# Side-chain replacements in a minibinder against a DUF4325 domain

A protein surface that mixes acidic, neutral polar and nonpolar groups poses a problem of placement: a binder must cover the nonpolar patches while supplying partners for the polar groups it shields from water. The largely helical site considered here, on a DUF4325 domain-containing protein from Hymenobacteraceae, was such a surface. All structures and effects on binding are estimates from structure prediction, and none was measured.

Target sequence: MHINAPTFDLMALVGGTSTNDEGAKLYTALAPAIASGQVVRLSLHGATPMATSFLNSSFGELIDHYGIAAVRHSIKLVSFLPSHATRMKDYLDSYRVLEAA

Starting binder, 94 residues: DLVERLVAQLLAAGISPERFRETLRALYAADGRSLADPAALEAFIAALGGVPPETQDLLRELFGGHPDDEADERFRILRVRLRVARERQERARQ

Folding the sequences together gives this model.
Amino acid sequence: MHINAPTFDLMALVGGTSTNDEGAKLYTALAPAIASGQVVRLSLHGATPMATSFLNSSFGELIDHYGIAAVRHSIKLVSFLPSHATRMKDYLDSYRVLEAA
Amino acid sequence: DLVERLVAQLLAAGISPERFRETLRALYAADGRSLADPAALEAFIAALGGVPPETQDLLRELFGGHPDDEADERFRILRVRLRVARERQERARQ
Repeated sequence: MHINAPTFDLMALVGGTSTNDEGAKLYTALAPAIASGQVVRLSLHGATPMATSFLNSSFGELIDHYGIAAVRHSIKLVSFLPSHATRMKDYLDSYRVLEAA
Repeated sequence: DLVERLVAQLLAAGISPERFRETLRALYAADGRSLADPAALEAFIAALGGVPPETQDLLRELFGGHPDDEADERFRILRVRLRVARERQERARQ
């Protein structure tokens, strides 16, 4: 339980979940927490479907820079729909295969 | 495999995973378009610098003619494989 962790509102931070520049805004907001090992909550309330460009420029860039373990440690999703959870799980789980090649 | 050829050529040209990432982040700040868009891809190639002509053609082949989501997934694969390949080269020299 991360009851004292700050909460970021995804849609307030980025305005949309379709493009690389929207994902870059999320990267910029989350990177300090990951770099310092801080845990934060990311609310997906009201989030539109997350396009591959958006995920690549946010979570993909964070994983590329800091590693998937650091991202999983620092970023806790809250207020999400099952579709959000499935999308994120599929995106993150694929790194095991991609990195093994 | 096109991705394997690209990774080998990019590393041989001295294009590090860090330069790849830094170039991409600079372009994302200016333009949100997918690399499926030919103009966005050409801007990326130009900004990256030092990409041999044959390697530029492979990049155009990897991304061209695909829907945005497919091109974006191919880009993710290329980026991850470039990093992994560089790490493997460094271990092999040890």

The binder initially engaged the target through helix 2, the following loop and helix 5. Each variant was made from, and compared with, the best design at that point, termed the parent. Replacements always refer to the binder.

## Arg19→Glu

Within the binder, the Arg19→Glu change greatly decreased predicted affinity. Neither side chain at this helix 2 position made steady contact with the target. Elsewhere, binder Gly32 and Arg33 each lost a backbone hydrogen bond to target Asn20, while binder Asp72 gained a bond to Asn20 and stopped packing on target Thr52. Charge reversal may have acted indirectly on this acidic site. The parent was retained.

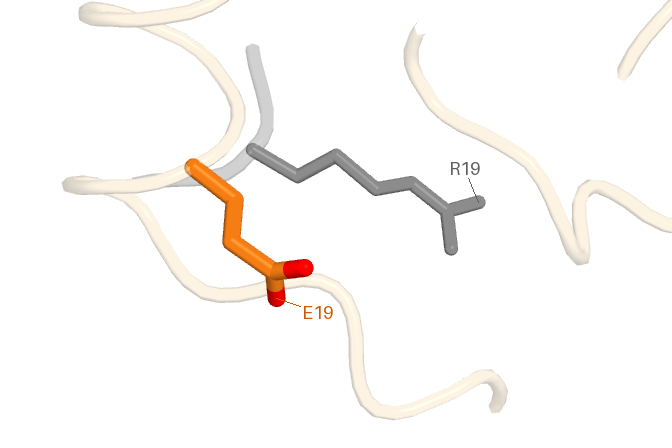
Arg19→Glu, with no target residue near enough to draw; close-ups show the old side chain in gray, the new in orange and target residues in blue. Here and below, any dashes link polar atoms that lie close in one sampled model; some don't hold up in repeat predictions, and the text doesn't count them.

## Arg76→Leu

Introducing Arg76→Leu produced a steep decline in predicted binding. From helix 5, the arginine had rested against target Asn56, Tyr91, Tyr95 and Leu98, and hydrogen-bonded to Ser94 and the Tyr91 backbone. Leucine kept part of the packing but lost Tyr91 and both bonds, and the binder loop's hold on target Asn20 loosened. The position probably needed both arginine's long stem and its polar tip, and leucine was dropped.

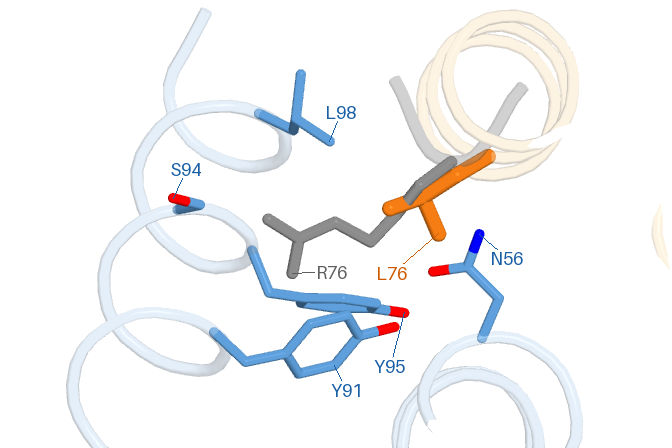
Arg76→Leu beside target Asn56, Tyr91, Ser94, Tyr95 and Leu98.

## Ala29→Val and Asp68→Glu

Benchmarked against the parent, the variant combining Ala29→Val and Asp68→Glu ranked higher for predicted binding. Position 29, in helix 2, had no steady target contact before or after. In helix 5, the longer Glu68 just grazed target Ser53, where aspartate had made no lasting contact. Binder Arg25 also gained a hydrogen bond to target Thr28. Neither replacement could be credited separately, and both were carried forward.

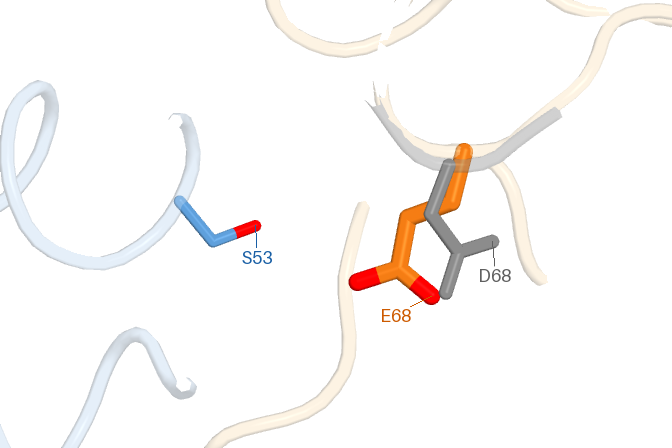
Asp68→Glu beside target Ser53.

## Val84→Asn

When Val84→Asn was introduced, modelled binding weakened. Valine, in helix 5, had packed against target Glu99, whereas asparagine only brushed Leu98, Glu99 and Ala101. Binder Arg81 lost its hydrogen bond to the target Leu98 backbone, and binder Arg83 its salt bridge to Glu99. A compact nonpolar group may have steadied this end of the interface, and valine was kept.

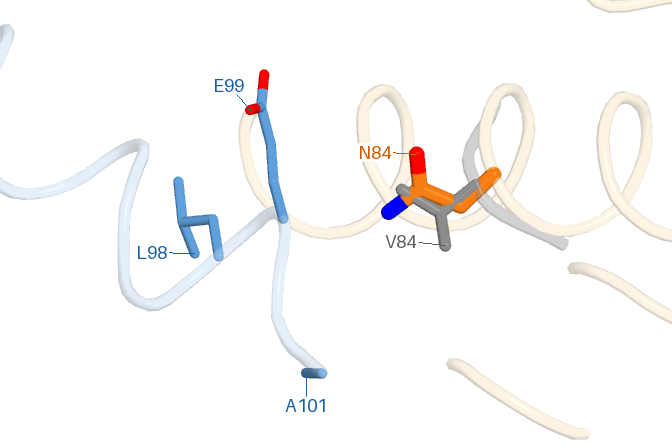
Val84→Asn beside target Leu98, Glu99 and Ala101.

## Tyr28→Glu and Arg76→Leu

Together, Tyr28→Glu and Arg76→Leu sharply decreased computed affinity. The helix 2 tyrosine had lain against target Asn20, Ser57 and Glu61, but glutamate made no steady contact, perhaps repelled by Glu61. Leu76 again lacked arginine's hydrogen bonds. Since that replacement had been damaging alone, the share due to Glu28 remained unknown. Neither was adopted.

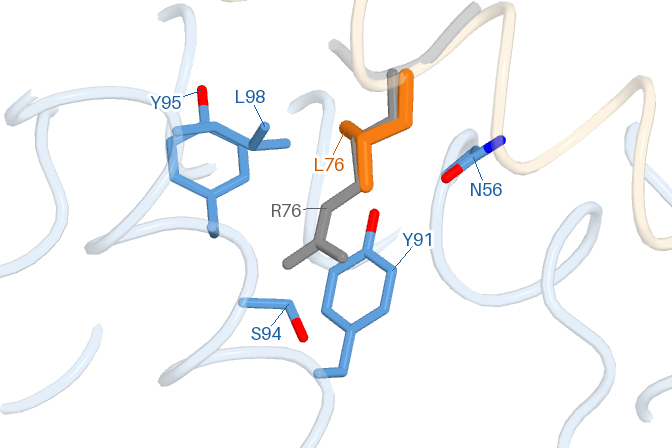
Arg76→Leu in the double variant, beside target Asn56, Tyr91, Ser94, Tyr95 and Leu98.

## Tyr28→Phe and Arg76→Tyr

Pairing Tyr28→Phe with Arg76→Tyr brought a large decline in expected binding. The complex could not be modelled with confidence, so new contacts could not be assigned. Phenylalanine removed a hydroxyl from the ring beside target Glu61, while tyrosine put a rigid ring where flexible arginine had reached target Tyr91 and Ser94. Either might have been responsible, and the parent stood.

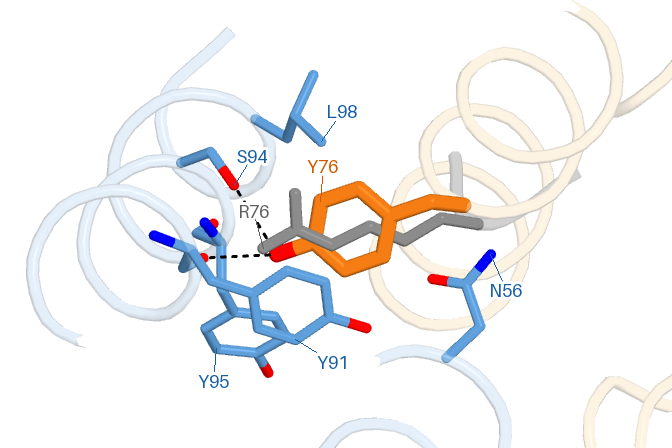
Arg76→Tyr with target Asn56, Tyr91, Ser94, Tyr95 and Leu98.

## Arg21→Asn and Arg83→Glu

Compared with the parent, the variant carrying Arg21→Asn and Arg83→Glu ranked far lower for predicted binding and had no dependable pose. Arg21, in helix 2, had formed a salt bridge with target Asp64 and packed on His65. Arg83, in helix 5, had bridged to target Asp64 and Glu99. Removing two positive charges and adding a negative one plausibly spoiled the match to these acids. The effects were inseparable, and both replacements were discarded.

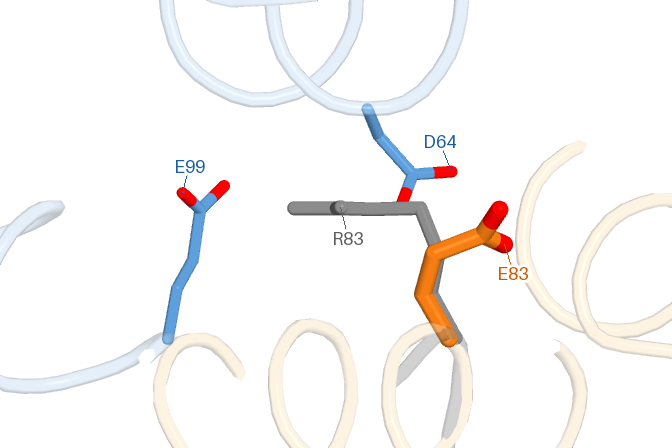
Arg83→Glu near target Asp64 and Glu99, with the variant laid onto the earlier design's pose.

## Arg83→Leu

With Arg83→Leu introduced alone, predicted binding weakened greatly, and the binder again could not be placed reliably. Leucine added no negative charge, but could not reproduce the salt bridges to target Asp64 and Glu99. Losing the basic side chain therefore appeared costly even without repulsion, and arginine stayed.

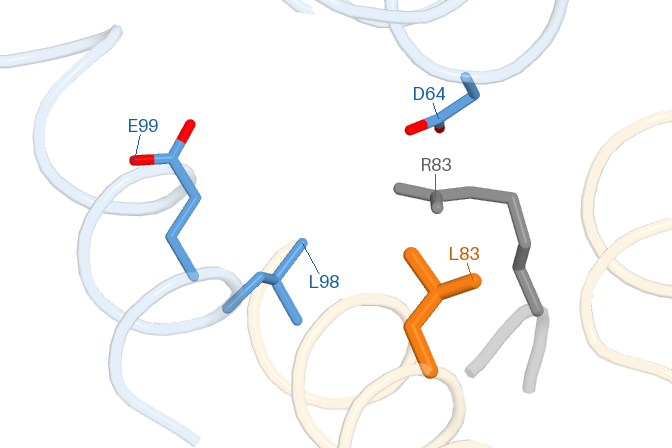
Arg83→Leu with target Asp64, Leu98 and Glu99.

## Val80→His

The Val80→His change greatly decreased modelled affinity. Valine had nestled from helix 5 against target Tyr95, Leu98 and Glu99. No trustworthy arrangement emerged for histidine, whose larger, polar ring may have fitted poorly between those side chains. The parent was unchanged.

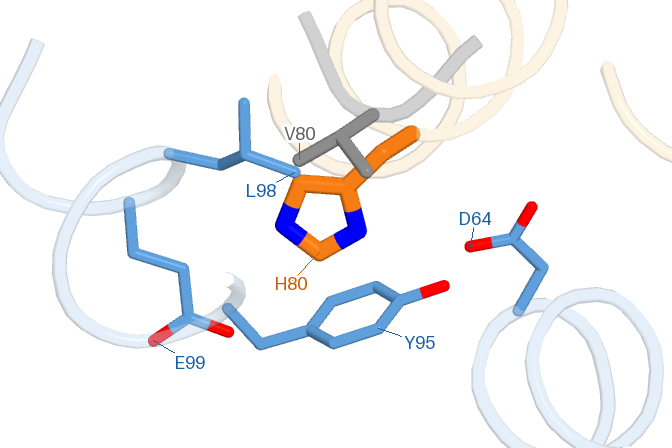
Val80→His with target Asp64, Tyr95, Leu98 and Glu99.

## Arg81→Val

Introducing Arg81→Val led to a severe decline in computed binding and left the pose uncertain. This helix 5 arginine had hydrogen-bonded to the backbone of target Leu98 and packed on Ala101, at the end of the chain. Valine is short, has no side-chain hydrogen-bond donor and is less suited to helices, any of which could have contributed. It was not kept.

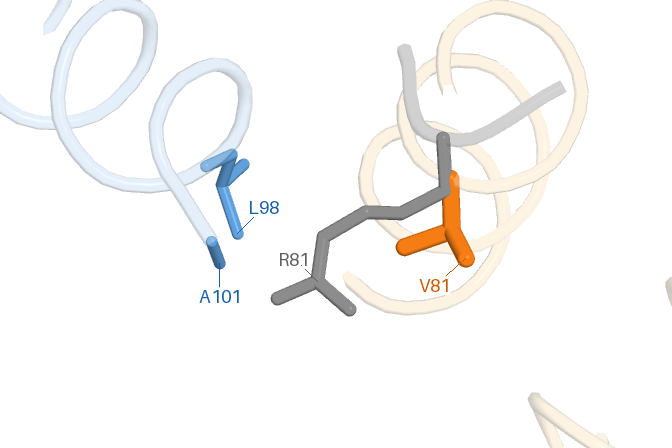
Arg81→Val with target Leu98 and Ala101.

## Ile77→Arg

Set against the parent, the Ile77→Arg variant ranked higher for predicted binding. Both side chains packed from helix 5 onto target Leu98, so arginine's aliphatic stem apparently sufficed for that role. The new contacts lay nearby: binder Glu73 packed on target Thr52, and binder Arg81 hydrogen-bonded to the backbone of target Glu99 and Ala101. A subtle reseating of the helix or the added positive charge may have helped. This variant became the parent.

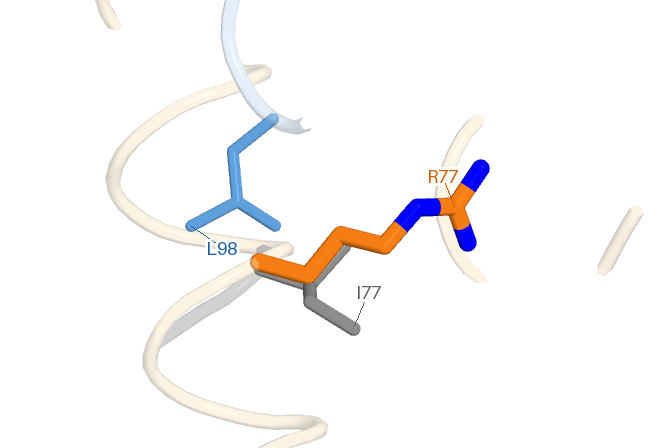
Ile77→Arg beside target Leu98.

## Arg76→Leu

When Arg76→Leu was introduced into this parent, predicted binding weakened, though less steeply than before. Leucine packed on target Tyr91, Tyr95 and Leu98, but lost Asn56 and the bonds to Tyr91 and Ser94. Binder Asp69 and Glu73 also lost contacts with target Thr52. Gains elsewhere, including a salt bridge from binder Arg25 to target Glu61, evidently did not compensate, and Arg76 was retained.

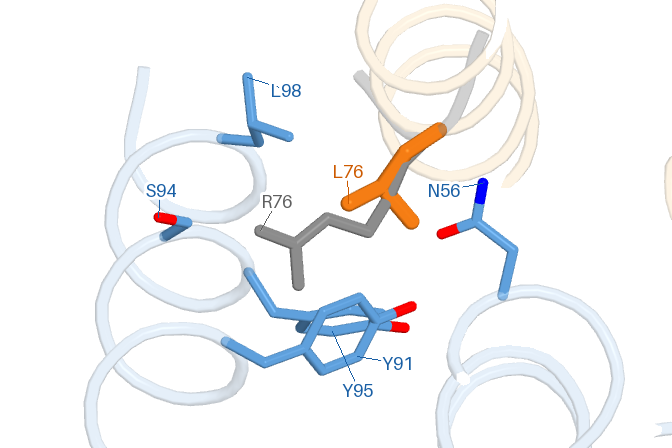
Arg76→Leu beside target Asn56, Tyr91, Ser94, Tyr95 and Leu98.

## Gly50→Asp

The Gly50→Asp change left predicted affinity essentially unaltered. This loop position made no steady target contact with either residue, which probably explains why it tolerated a charged side chain. Offering no advantage, the replacement was not carried forward.

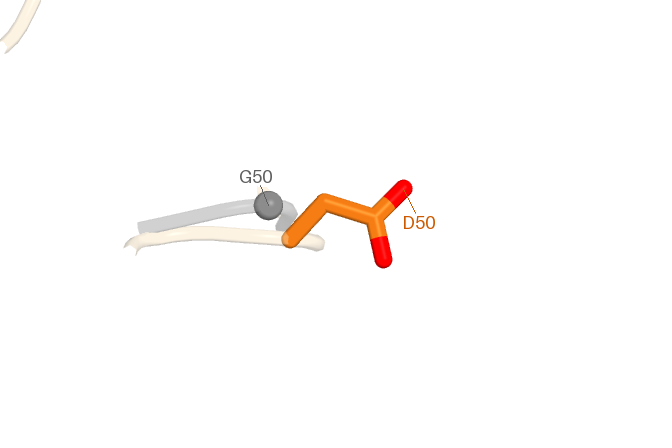
Gly50→Asp, with no target residue near enough to draw.

## Gly32→Ala

Introducing Gly32→Ala caused a large decline in modelled binding. In the loop after helix 2, glycine had formed a backbone-to-backbone hydrogen bond with target Asn20. Alanine lost that bond and only grazed target Asp21. Glycine permits turns and close approaches that even a methyl group hinders, and the loop presumably depended on this freedom. Glycine was kept.

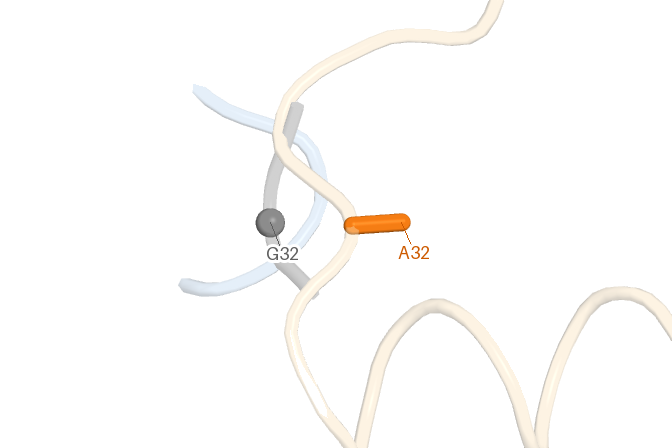
Gly32→Ala, with the old binder laid onto the new pose and no target residue near enough to draw.

## Glu73→His

Relative to the parent, the Glu73→His variant ranked far lower for computed binding. Histidine, like glutamate, packed from helix 5 against target Thr52. Binder Arg79 stopped packing on target Glu61, while binder Arg83 gained a hydrogen bond to target Tyr95. These modest shifts did not explain so large a loss. The variant was set aside.

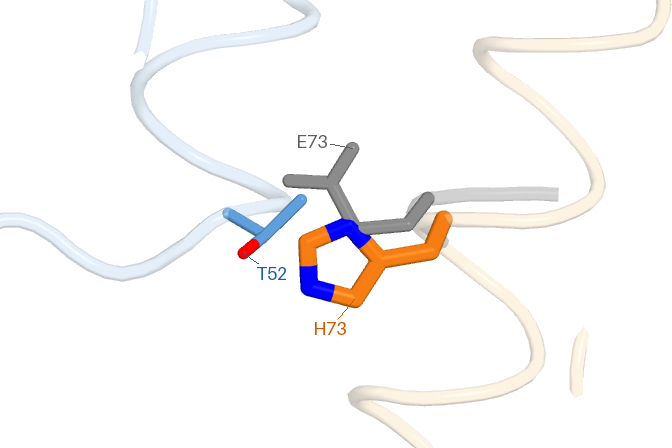
Glu73→His beside target Thr52.

## Leu24→Arg

When Leu24→Arg was introduced, predicted binding improved. This helix 2 position stayed marginal: leucine had skimmed target Glu61, and arginine skimmed target Asn20. However, binder Arg25 gained a salt bridge to Glu61, and binder Tyr28 exchanged packing on Glu61 for a hydrogen bond while settling against target Ala24. The benefit thus seemed to come through the neighbours, and Arg24 was carried forward.

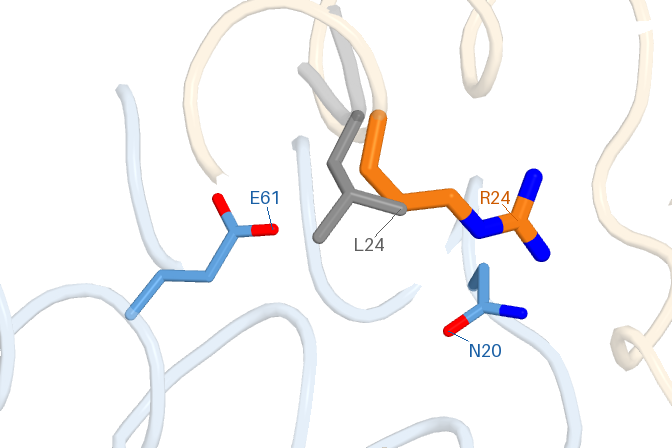
Leu24→Arg beside target Asn20 and Glu61.

## Arg77→Lys

The Arg77→Lys change did not appreciably alter expected affinity. Lysine packed on target Leu98 as arginine had, suggesting that a long, basic side chain served here without needing a guanidinium group. The parent kept its arginine.

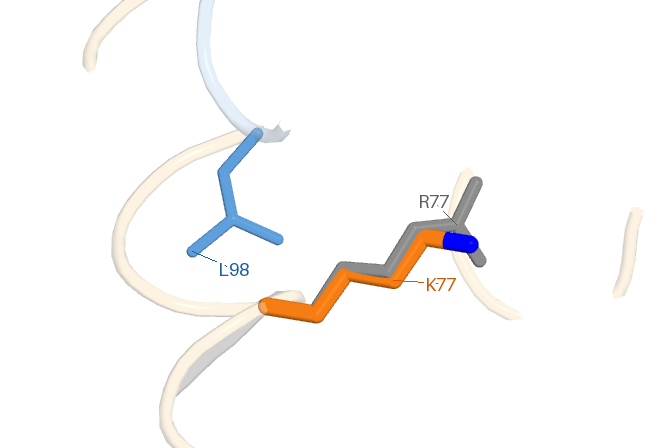
Arg77→Lys beside target Leu98.

## The resulting design

The best design carried Leu24→Arg, Ala29→Val, Asp68→Glu and Ile77→Arg. It ranked far above the starting binder for predicted binding, and its interface was modelled with confidence.

Final sequence: DLVERLVAQLLAAGISPERFRETRRALYVADGRSLADPAALEAFIAALGGVPPETQDLLRELFGGHPEDEADERFRRLRVRLRVARERQERARQ

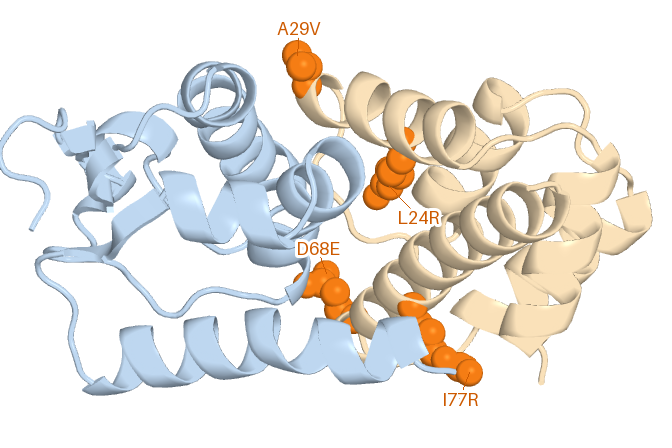
The whole final complex, with the target in pale blue, the binder in pale orange and side chains that differ from the start as orange spheres.

## What the target asks of a binder

The predictions favored basic binder residues facing the target's Glu61, Asp64 and Glu99. Arg83 had direct support from a single replacement, whereas the case for Arg21, Arg25 and Arg79 rested mainly on their contacts. Near the target's C-terminus, the models preferred binder Arg76 for combined packing and hydrogen bonding, Arg81 for reaching the backbone, and compact valines at 80 and 84. At the other end, binder Gly32 held target Asn20, while Tyr28 contacted Asn20 and Glu61, although it was never replaced alone.

Predicted gains came from the margins: arginine at binder position 24, arginine or lysine at 77, and Val29 with Glu68 as a pair. The predictions argued against exchanging the arginines at 76, 81 or 83 for nonpolar residues, putting polar groups at 80 or 84, or adding a side chain at 32. They also disfavored Glu19 and His73, for reasons the contacts left unresolved.